The target is the tRNA-binding domain of the phenylalanine–tRNA ligase beta subunit from Mycoplasmoides gallisepticum.

Its sequence is: FSMIDYLIIGKIFTIKKHPHAEKLNICSIQISDNKFINIISDSPNLFDQTKVLNKYVIVAMEGAELPNGITVINRDIRGMNSSGLLCSYADLNPQSSEYLSEYDSKNIIILDKANLGDTEVY

Our starting nanobody, numbered sequentially rather than by an antibody scheme, is: EVQLVESGGGLVQAGGSLRLSCAASGFDYNALIDGWYRQAPGKQRVVVASIFVGGKTMYPDSVKGRFTISRDNAKNTVYLQMNSLKPEDTAVYYCAKLRLPPRFRFHWGQGTQVTVSS

This is the structural model for those sequences.
Amino acid sequence: FSMIDYLIIGKIFTIKKHPHAEKLNICSIQISDNKFINIISDSPNLFDQTKVLNKYVIVAMEGAELPNGITVINRDIRGMNSSGLLCSYADLNPQSSEYLSEYDSKNIIILDKANLGDTEVY
Amino acid sequence: EVQLVESGGGLVQAGGSLRLSCAASGFDYNALIDGWYRQAPGKQRVVVASIFVGGKTMYPDSVKGRFTISRDNAKNTVYLQMNSLKPEDTAVYYCAKLRLPPRFRFHWGQGTQVTVSS
Repeated sequence: FSMIDYLIIGKIFTIKKHPHAEKLNICSIQISDNKFINIISDSPNLFDQTKVLNKYVIVAMEGAELPNGITVINRDIRGMNSSGLLCSYADLNPQSSEYLSEYDSKNIIILDKANLGDTEVY
Repeated sequence: EVQLVESGGGLVQAGGSLRLSCAASGFDYNALIDGWYRQAPGKQRVVVASIFVGGKTMYPDSVKGRFTISRDNAKNTVYLQMNSLKPEDTAVYYCAKLRLPPRFRFHWGQGTQVTVSS
């Protein structure tokens, strides 16, 4: 259905290395005061936890259809469940690959200030 | 409904400068991406500047160093400063906004003509 209802501001609570894949991290993402989801990501900036823990991210939940054509599905990745996608600039920009660096296209967007659980601006 | 109105286009001599403005109206005060695009006759519309929700800016090599995007959130306005203009910069310039929910899509302005004479 509509991807518009599936984007949310979340906060990175914990990051753990995936037990079966050295390039994957299991992220516990807070999406409301009492709700957390796990998202598995290969984004390189997740390995510097001092720069990303307790920072805000854009979460695409299952069913989101991103501007780059990707549809987000919940799935098992190397034996661990992932309940969404942490968005990069490339995920959100339909013409991003022409002018984004490889680093910026692979790394998730990190926001220093946001409101947890935001889905819209009035 | 978000509506975008570009202004500031016109005729300018090569080497000159122009500043484009994109005023947004409606209830959308935040965007994931604000951008400037251009379309020359017979060509596809292409990006010339982006500013992302975190403030990061991006430019293709063809305009890097000459064009600067900025945003004034209090005025709900996005600007494109174009310096050292060349005839190949001649195009209709559009602003675009990708906003957060409930509508995850680009909103486009009507365009403003920029003509750079030699």

Every structure and binding effect here is a computed prediction, and none has been measured.

We begin with F27M/N30V, which is predicted to reduce affinity. Neither Phe27 nor Asn30, in the binder's CDR1 loop, touches the target consistently, and the variant has no reliable placement, so contacts don't explain the drop. The starting design remains the current lead.

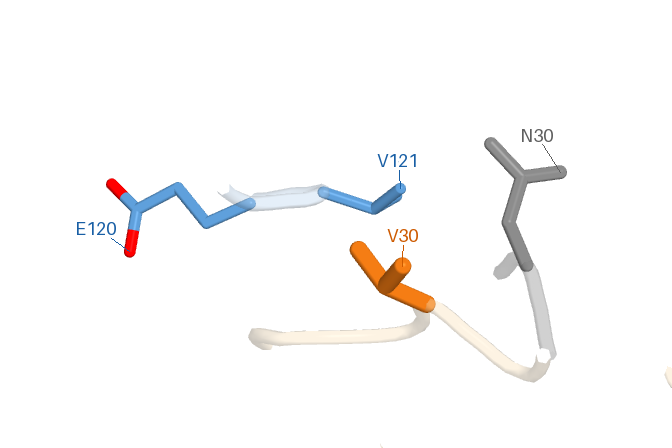
N30V is overlaid on the earlier design's pose near target Glu120 and Val121, with the old side chain gray, the new one orange and the target blue. Dashes in these pictures mark polar contacts in a single prediction; some don't hold up in repeat predictions, and the text doesn't count them.

The D28I variant's predicted affinity stays about level with the current lead. In CDR1, Asp28 only grazes target Tyr122, and isoleucine finds no lasting partner. The binder shifts, and its Lys56 stops resting against target Asp104. We leave this mutation behind.

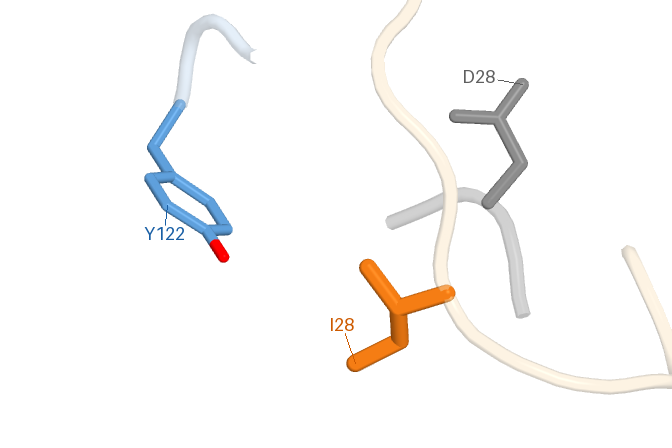
D28I is shown with target Tyr122.

K56I/R103F leaves the binder's modelled hold looser. Lys56 in CDR2 lies against target Tyr89 and forms a salt bridge with target Asp104, whereas Arg103 in CDR3 has no regular partner. Isoleucine cannot keep that charge pair, but with an uncertain pose and two mutations, we can't assign the blame.

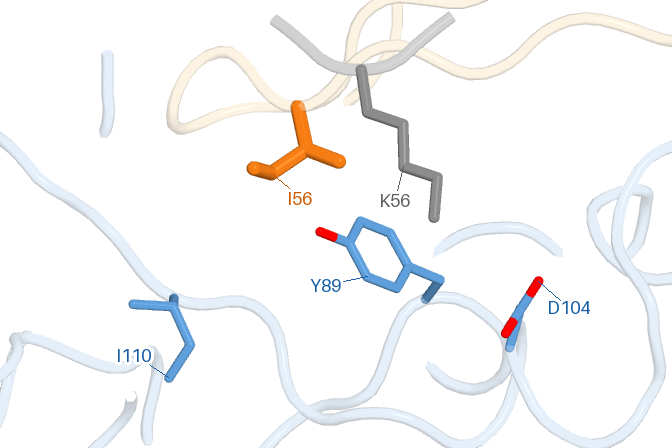
K56I is shown with target Tyr89, Asp104 and Ile110.

Incorporating G54L/R103H is expected to reduce affinity. Neither Gly54 in CDR2 nor Arg103 engages the target steadily, and the variant's position is unclear, so the contacts offer no explanation.

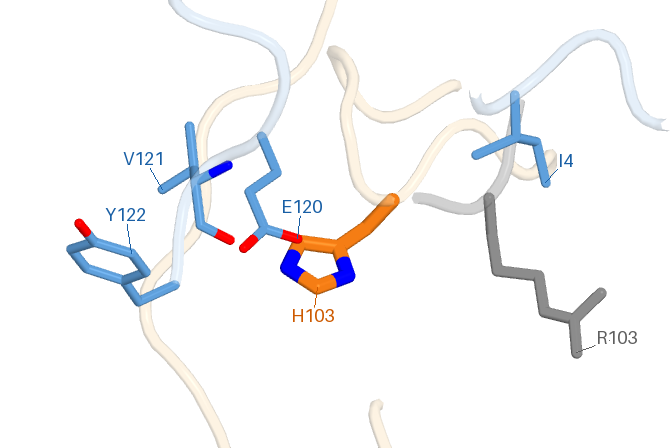
R103H is overlaid on the earlier design's pose near target Ile4, Glu120, Val121 and Tyr122.

The Y29W/N30Y/I33N variant's computed affinity sinks below the current lead. Of these CDR1 residues, only Ile33 has a steady partner, target Leu92. Polar asparagine may suit that oily neighbour poorly, though the larger rings could also matter, and we have no dependable pose to consult.

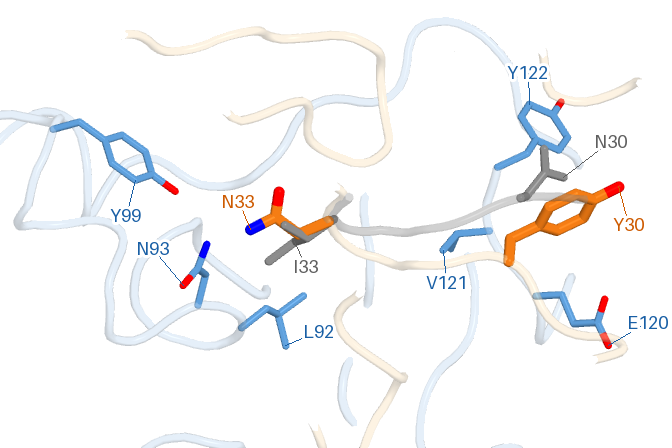
N30Y/I33N is shown with target Leu92, Asn93, Tyr99 and Glu120 through Tyr122.

F52I/Y59L/P102S loosens the predicted hold. In CDR2, Phe52 leans on target Tyr89 and Tyr59 brushes target Tyr99, while Pro102 in CDR3 just reaches target Glu120. Losing the aromatic pairing at position 52 is a plausible cost, but the variant can't be placed with confidence. We stay with the starting design.

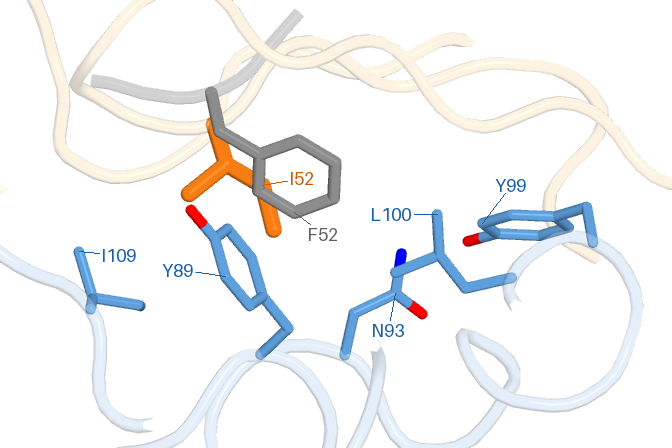
F52I is shown with target Tyr89, Asn93, Tyr99, Leu100 and Ile109.

Incorporating P101G is predicted to boost affinity. Pro101 in CDR3 sits against target Thr119, whereas glycine makes backbone-to-backbone hydrogen bonds with target Tyr6 and Leu7. Proline has a constrained backbone and no amide hydrogen, so glycine probably helps by freeing the loop and supplying a donor. The binder's Leu100 also settles onto target Leu7, although its Lys56 loses packing against target Asp104. This variant becomes the current lead.

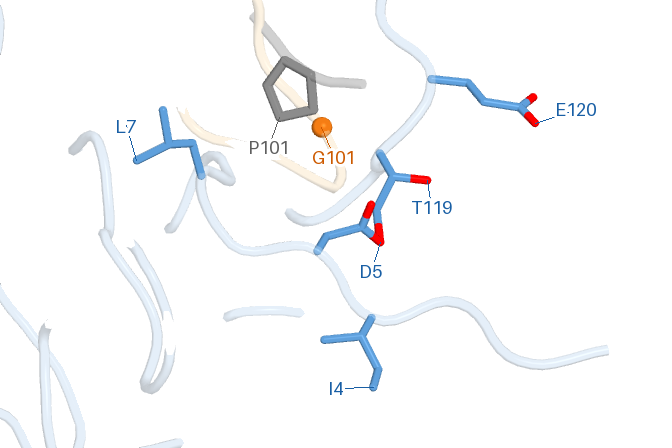
P101G is shown with target Ile4, Asp5, Leu7, Thr119 and Glu120.

The D28T/G54D variant's modelled affinity rises above the current lead. Where Gly54 merely skims target Leu111, aspartate hydrogen-bonds to target Tyr89 and fits against both it and Ile109. A carboxylate is a good acceptor for a tyrosine hydroxyl, and Thr28 has no stable contact, so G54D seems the likelier contributor, though it isn't tested alone.

Elsewhere, the binder's Tyr29 and Phe52 pick up target Glu120 and Asn93, respectively, while its Lys56 gives up the salt bridge. That charge pair therefore looks dispensable. We carry both mutations forward.

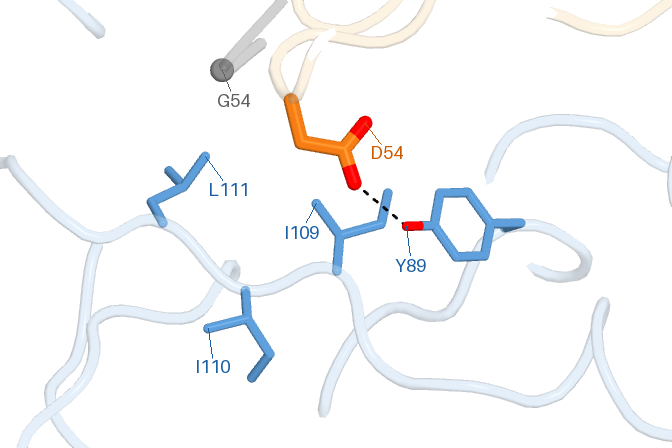
G54D is shown with target Tyr89, Ile109, Ile110 and Leu111.

Y29V/N30Y leaves the computed hold looser than the current lead's. By now, the binder's Tyr29 hydrogen-bonds to target Glu120, and its Asn30 pairs backbones with target Val121. Both bonds disappear, the new Tyr30 meets target Tyr122, and the binder moves, its Asp54 losing target Ile109. That wider rearrangement may be the cost, and we keep neither mutation.

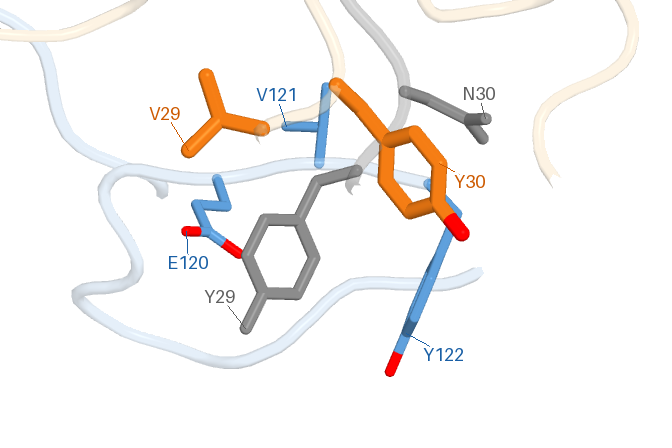
Y29V/N30Y is shown with target Glu120, Val121 and Tyr122.

Incorporating T57A/R103Q/F106R is expected to lower affinity. In CDR3, Gln103 gains a hydrogen bond to the backbone of target Glu65, but Pro102 loses target Met3, and Arg106 brings a charge close to hydrophobic target Leu92. In CDR2, Ala57 gives up a faint touch on target Leu100. Any of these might offset the new bond, and the current lead stands.

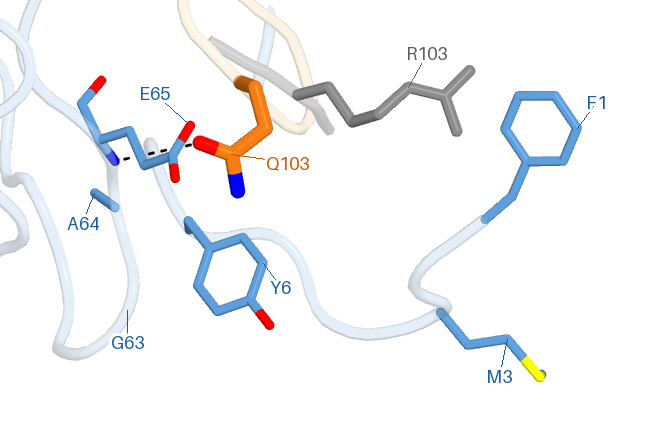
R103Q is shown with target Phe1, Met3, Tyr6 and Gly63 through Glu65.

The Y29K/N30V/F104N variant's predicted affinity stays roughly level with the current lead. Positions 29 and 30 again lose their hydrogen bonds, suggesting these aren't essential. In CDR3, Phe104 spreads across target Leu7, Glu65, Leu66, Pro67 and Leu92. The smaller asparagine keeps Leu7 and bonds to the Glu65 backbone, which may compensate. We adopt none of these.

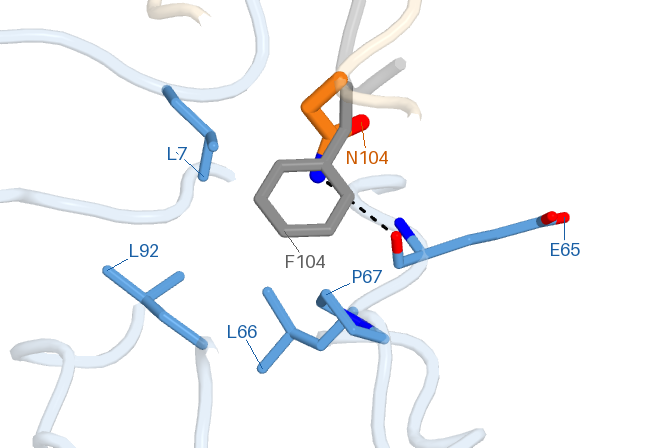
F104N is shown with target Leu7, Glu65, Leu66, Pro67 and Leu92.

V53I/F104V tightens the modelled hold. Ile53 in CDR2 keeps valine's partners, target Leu111 and Val121, and Val104 keeps all of phenylalanine's except target Leu92. The new contacts appear elsewhere: the binder's Leu100 reaches target Ile8 and Ile58, and its Ile33 reaches target Asn93, though its Pro102 loses target Met3. Perhaps a smaller residue at 104 lets CDR3 seat more closely on the hydrophobic strands, but we can't separate the mutations. Both join the current lead.

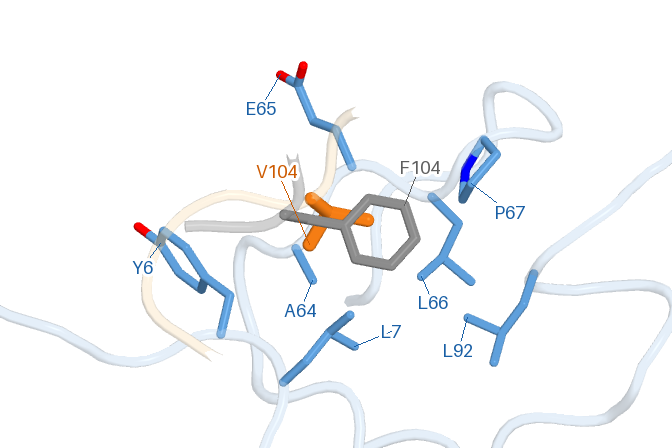
F104V is shown with target Tyr6, Leu7, Ala64 through Pro67, and Leu92.

Incorporating N30I/D54P is predicted to reduce affinity. Ile30 drops asparagine's hydrogen bond to the backbone of target Val121. Pro54 rests on target Leu111 and cannot reproduce aspartate's side-chain bond to Tyr89. The backbone of the binder's Ile53 picks up that tyrosine, but its Ser50 loses a bond to target Asn93 and its Leu100 leaves target Ile58. The losses apparently dominate, so we retain the current lead.

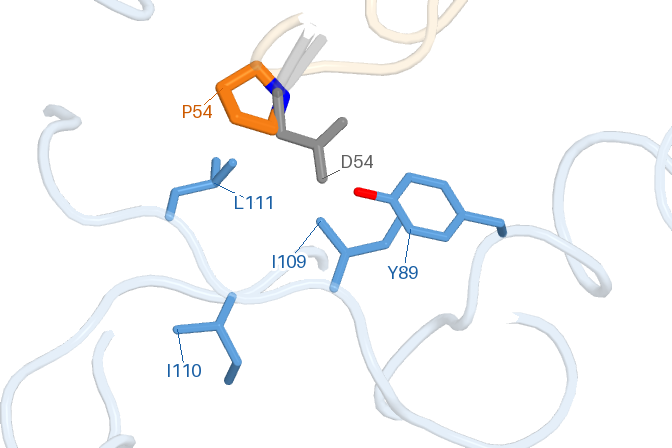
D54P is shown with target Tyr89, Ile109, Ile110 and Leu111.

The Y29S/L32V/P102R variant's computed affinity climbs above the current lead. Pro102 only skirts the target's N-terminal stretch, while arginine lies along target Met3 and Asp5. A long, positive side chain plausibly suits a methionine beside an acid, although no salt bridge appears. The binder's Val104 also gains target Tyr6.

In CDR1, position 29 has no persistent contact before or after, and Val32 gives up leucine's contact with target Ile58. Arginine is the tempting explanation, but the gain belongs to the three mutations together, and we keep them all.

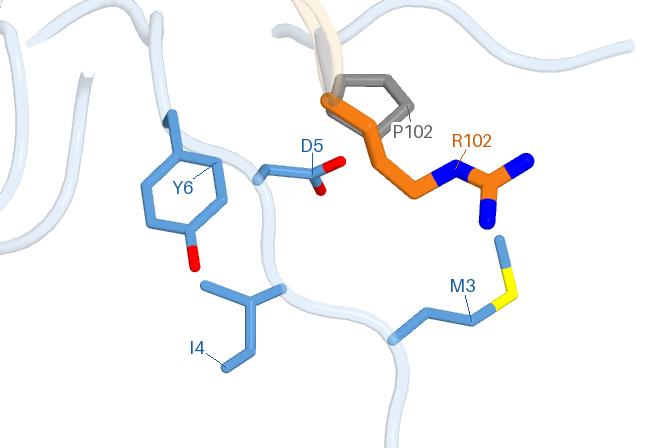
P102R is shown with target Met3, Ile4, Asp5 and Tyr6.

D54S/R102K leaves the predicted hold looser. Lys102 preserves arginine's packing and even adds a salt bridge to target Asp5. The shorter Ser54, however, loses the hydrogen bond to target Tyr89 and the fit against Ile109, making it the likelier culprit. We set both aside.

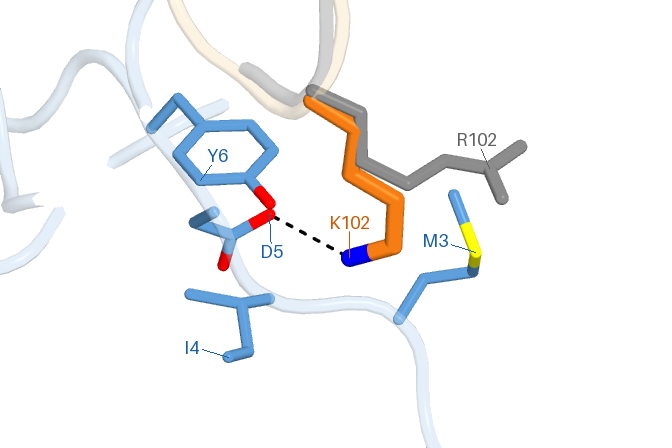
R102K is shown with target Met3, Ile4, Asp5 and Tyr6.

Incorporating D54W/L100F is expected to reduce affinity sharply. Trp54 finds target Ile58, Ile109 and Leu111 but forfeits the bond to Tyr89. The binder's Leu100 nestles among target Leu7, Ile8, Ile9, Ile58 and Thr119, of which phenylalanine retains only Leu7, and neighbouring Gly101 loses its backbone bond to target Tyr6. The rings may be too bulky for these sites, and new CDR3 contacts with target Glu65 don't rescue the variant. The current lead is unchanged.

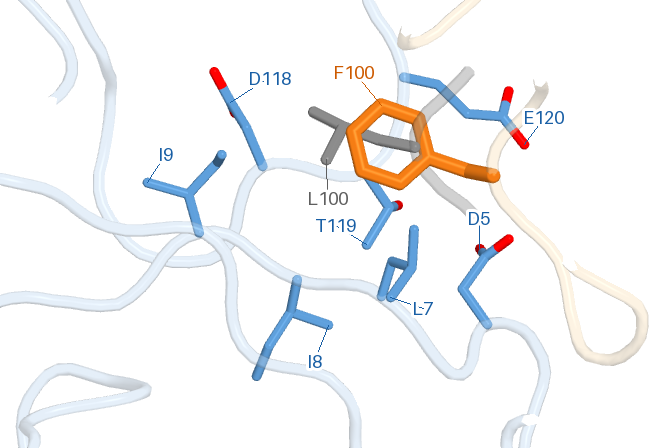
L100F is shown with target Asp5, Leu7 through Ile9, and Asp118 through Glu120.

The I33L variant's modelled affinity stays about level with the current lead. Ile33 sits against target Leu92 and Asn93, while leucine, branched differently, only brushes Leu92. The binder's Leu100 loses target Ile58 and Thr119, but its Val32 takes up Ile58 and its Thr28 hydrogen-bonds to target Glu120. These exchanges seem to cancel, and we keep isoleucine.

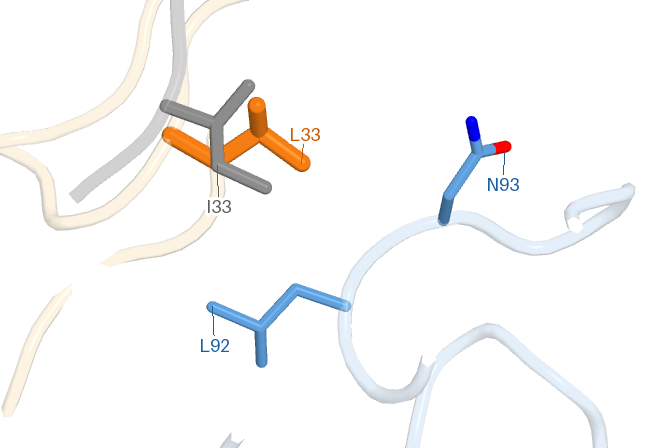
I33L is shown with target Leu92 and Asn93.

Our best design overall thus carries D28T/Y29S/L32V/V53I/G54D/P101G/P102R/F104V. It is predicted to bind far better than the starting nanobody, with a confidently modelled interface.

Its sequence is: EVQLVESGGGLVQAGGSLRLSCAASGFTSNAVIDGWYRQAPGKQRVVVASIFIDGKTMYPDSVKGRFTISRDNAKNTVYLQMNSLKPEDTAVYYCAKLRLGRRVRFHWGQGTQVTVSS

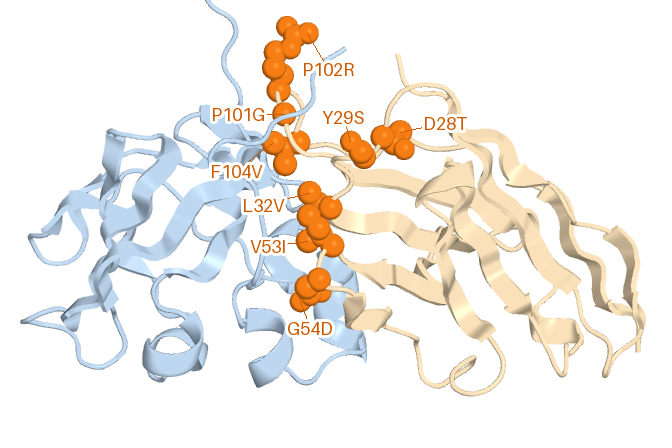
The whole final complex is shown with the target pale blue, the binder pale orange and the side chains that differ from the start as orange spheres.

So what does this target want from a binder? The predictions favor a CDR3 that lies closely along the target's N-terminal segment. Gly101 pairs with the backbone of target Tyr6 and Leu7, the only gain traced to a single mutation. Around it, the favored design has Leu100 in the hydrophobic patch by target Ile8 and Ile58, a long Arg102 beside target Met3 and Asp5, and a compact Val104 against target Leu7 and Leu66.

In CDR2, the predictions favor Asp54 as a hydrogen-bond partner for target Tyr89, supported by aromatic Phe52 and aliphatic Ile53. The binder's Ile33 and Leu98 cover target Leu92, its Met58 meets target Tyr99, and its framework Arg45 and Val47 offer backbone bonds to target Gln95.

The predictions disfavor proline at binder position 101 and, less certainly because the mutations come in combinations, replacing Asp54 or putting an aromatic ring at 100. Here, a close fit appears to matter more than extra bulk or an added salt bridge.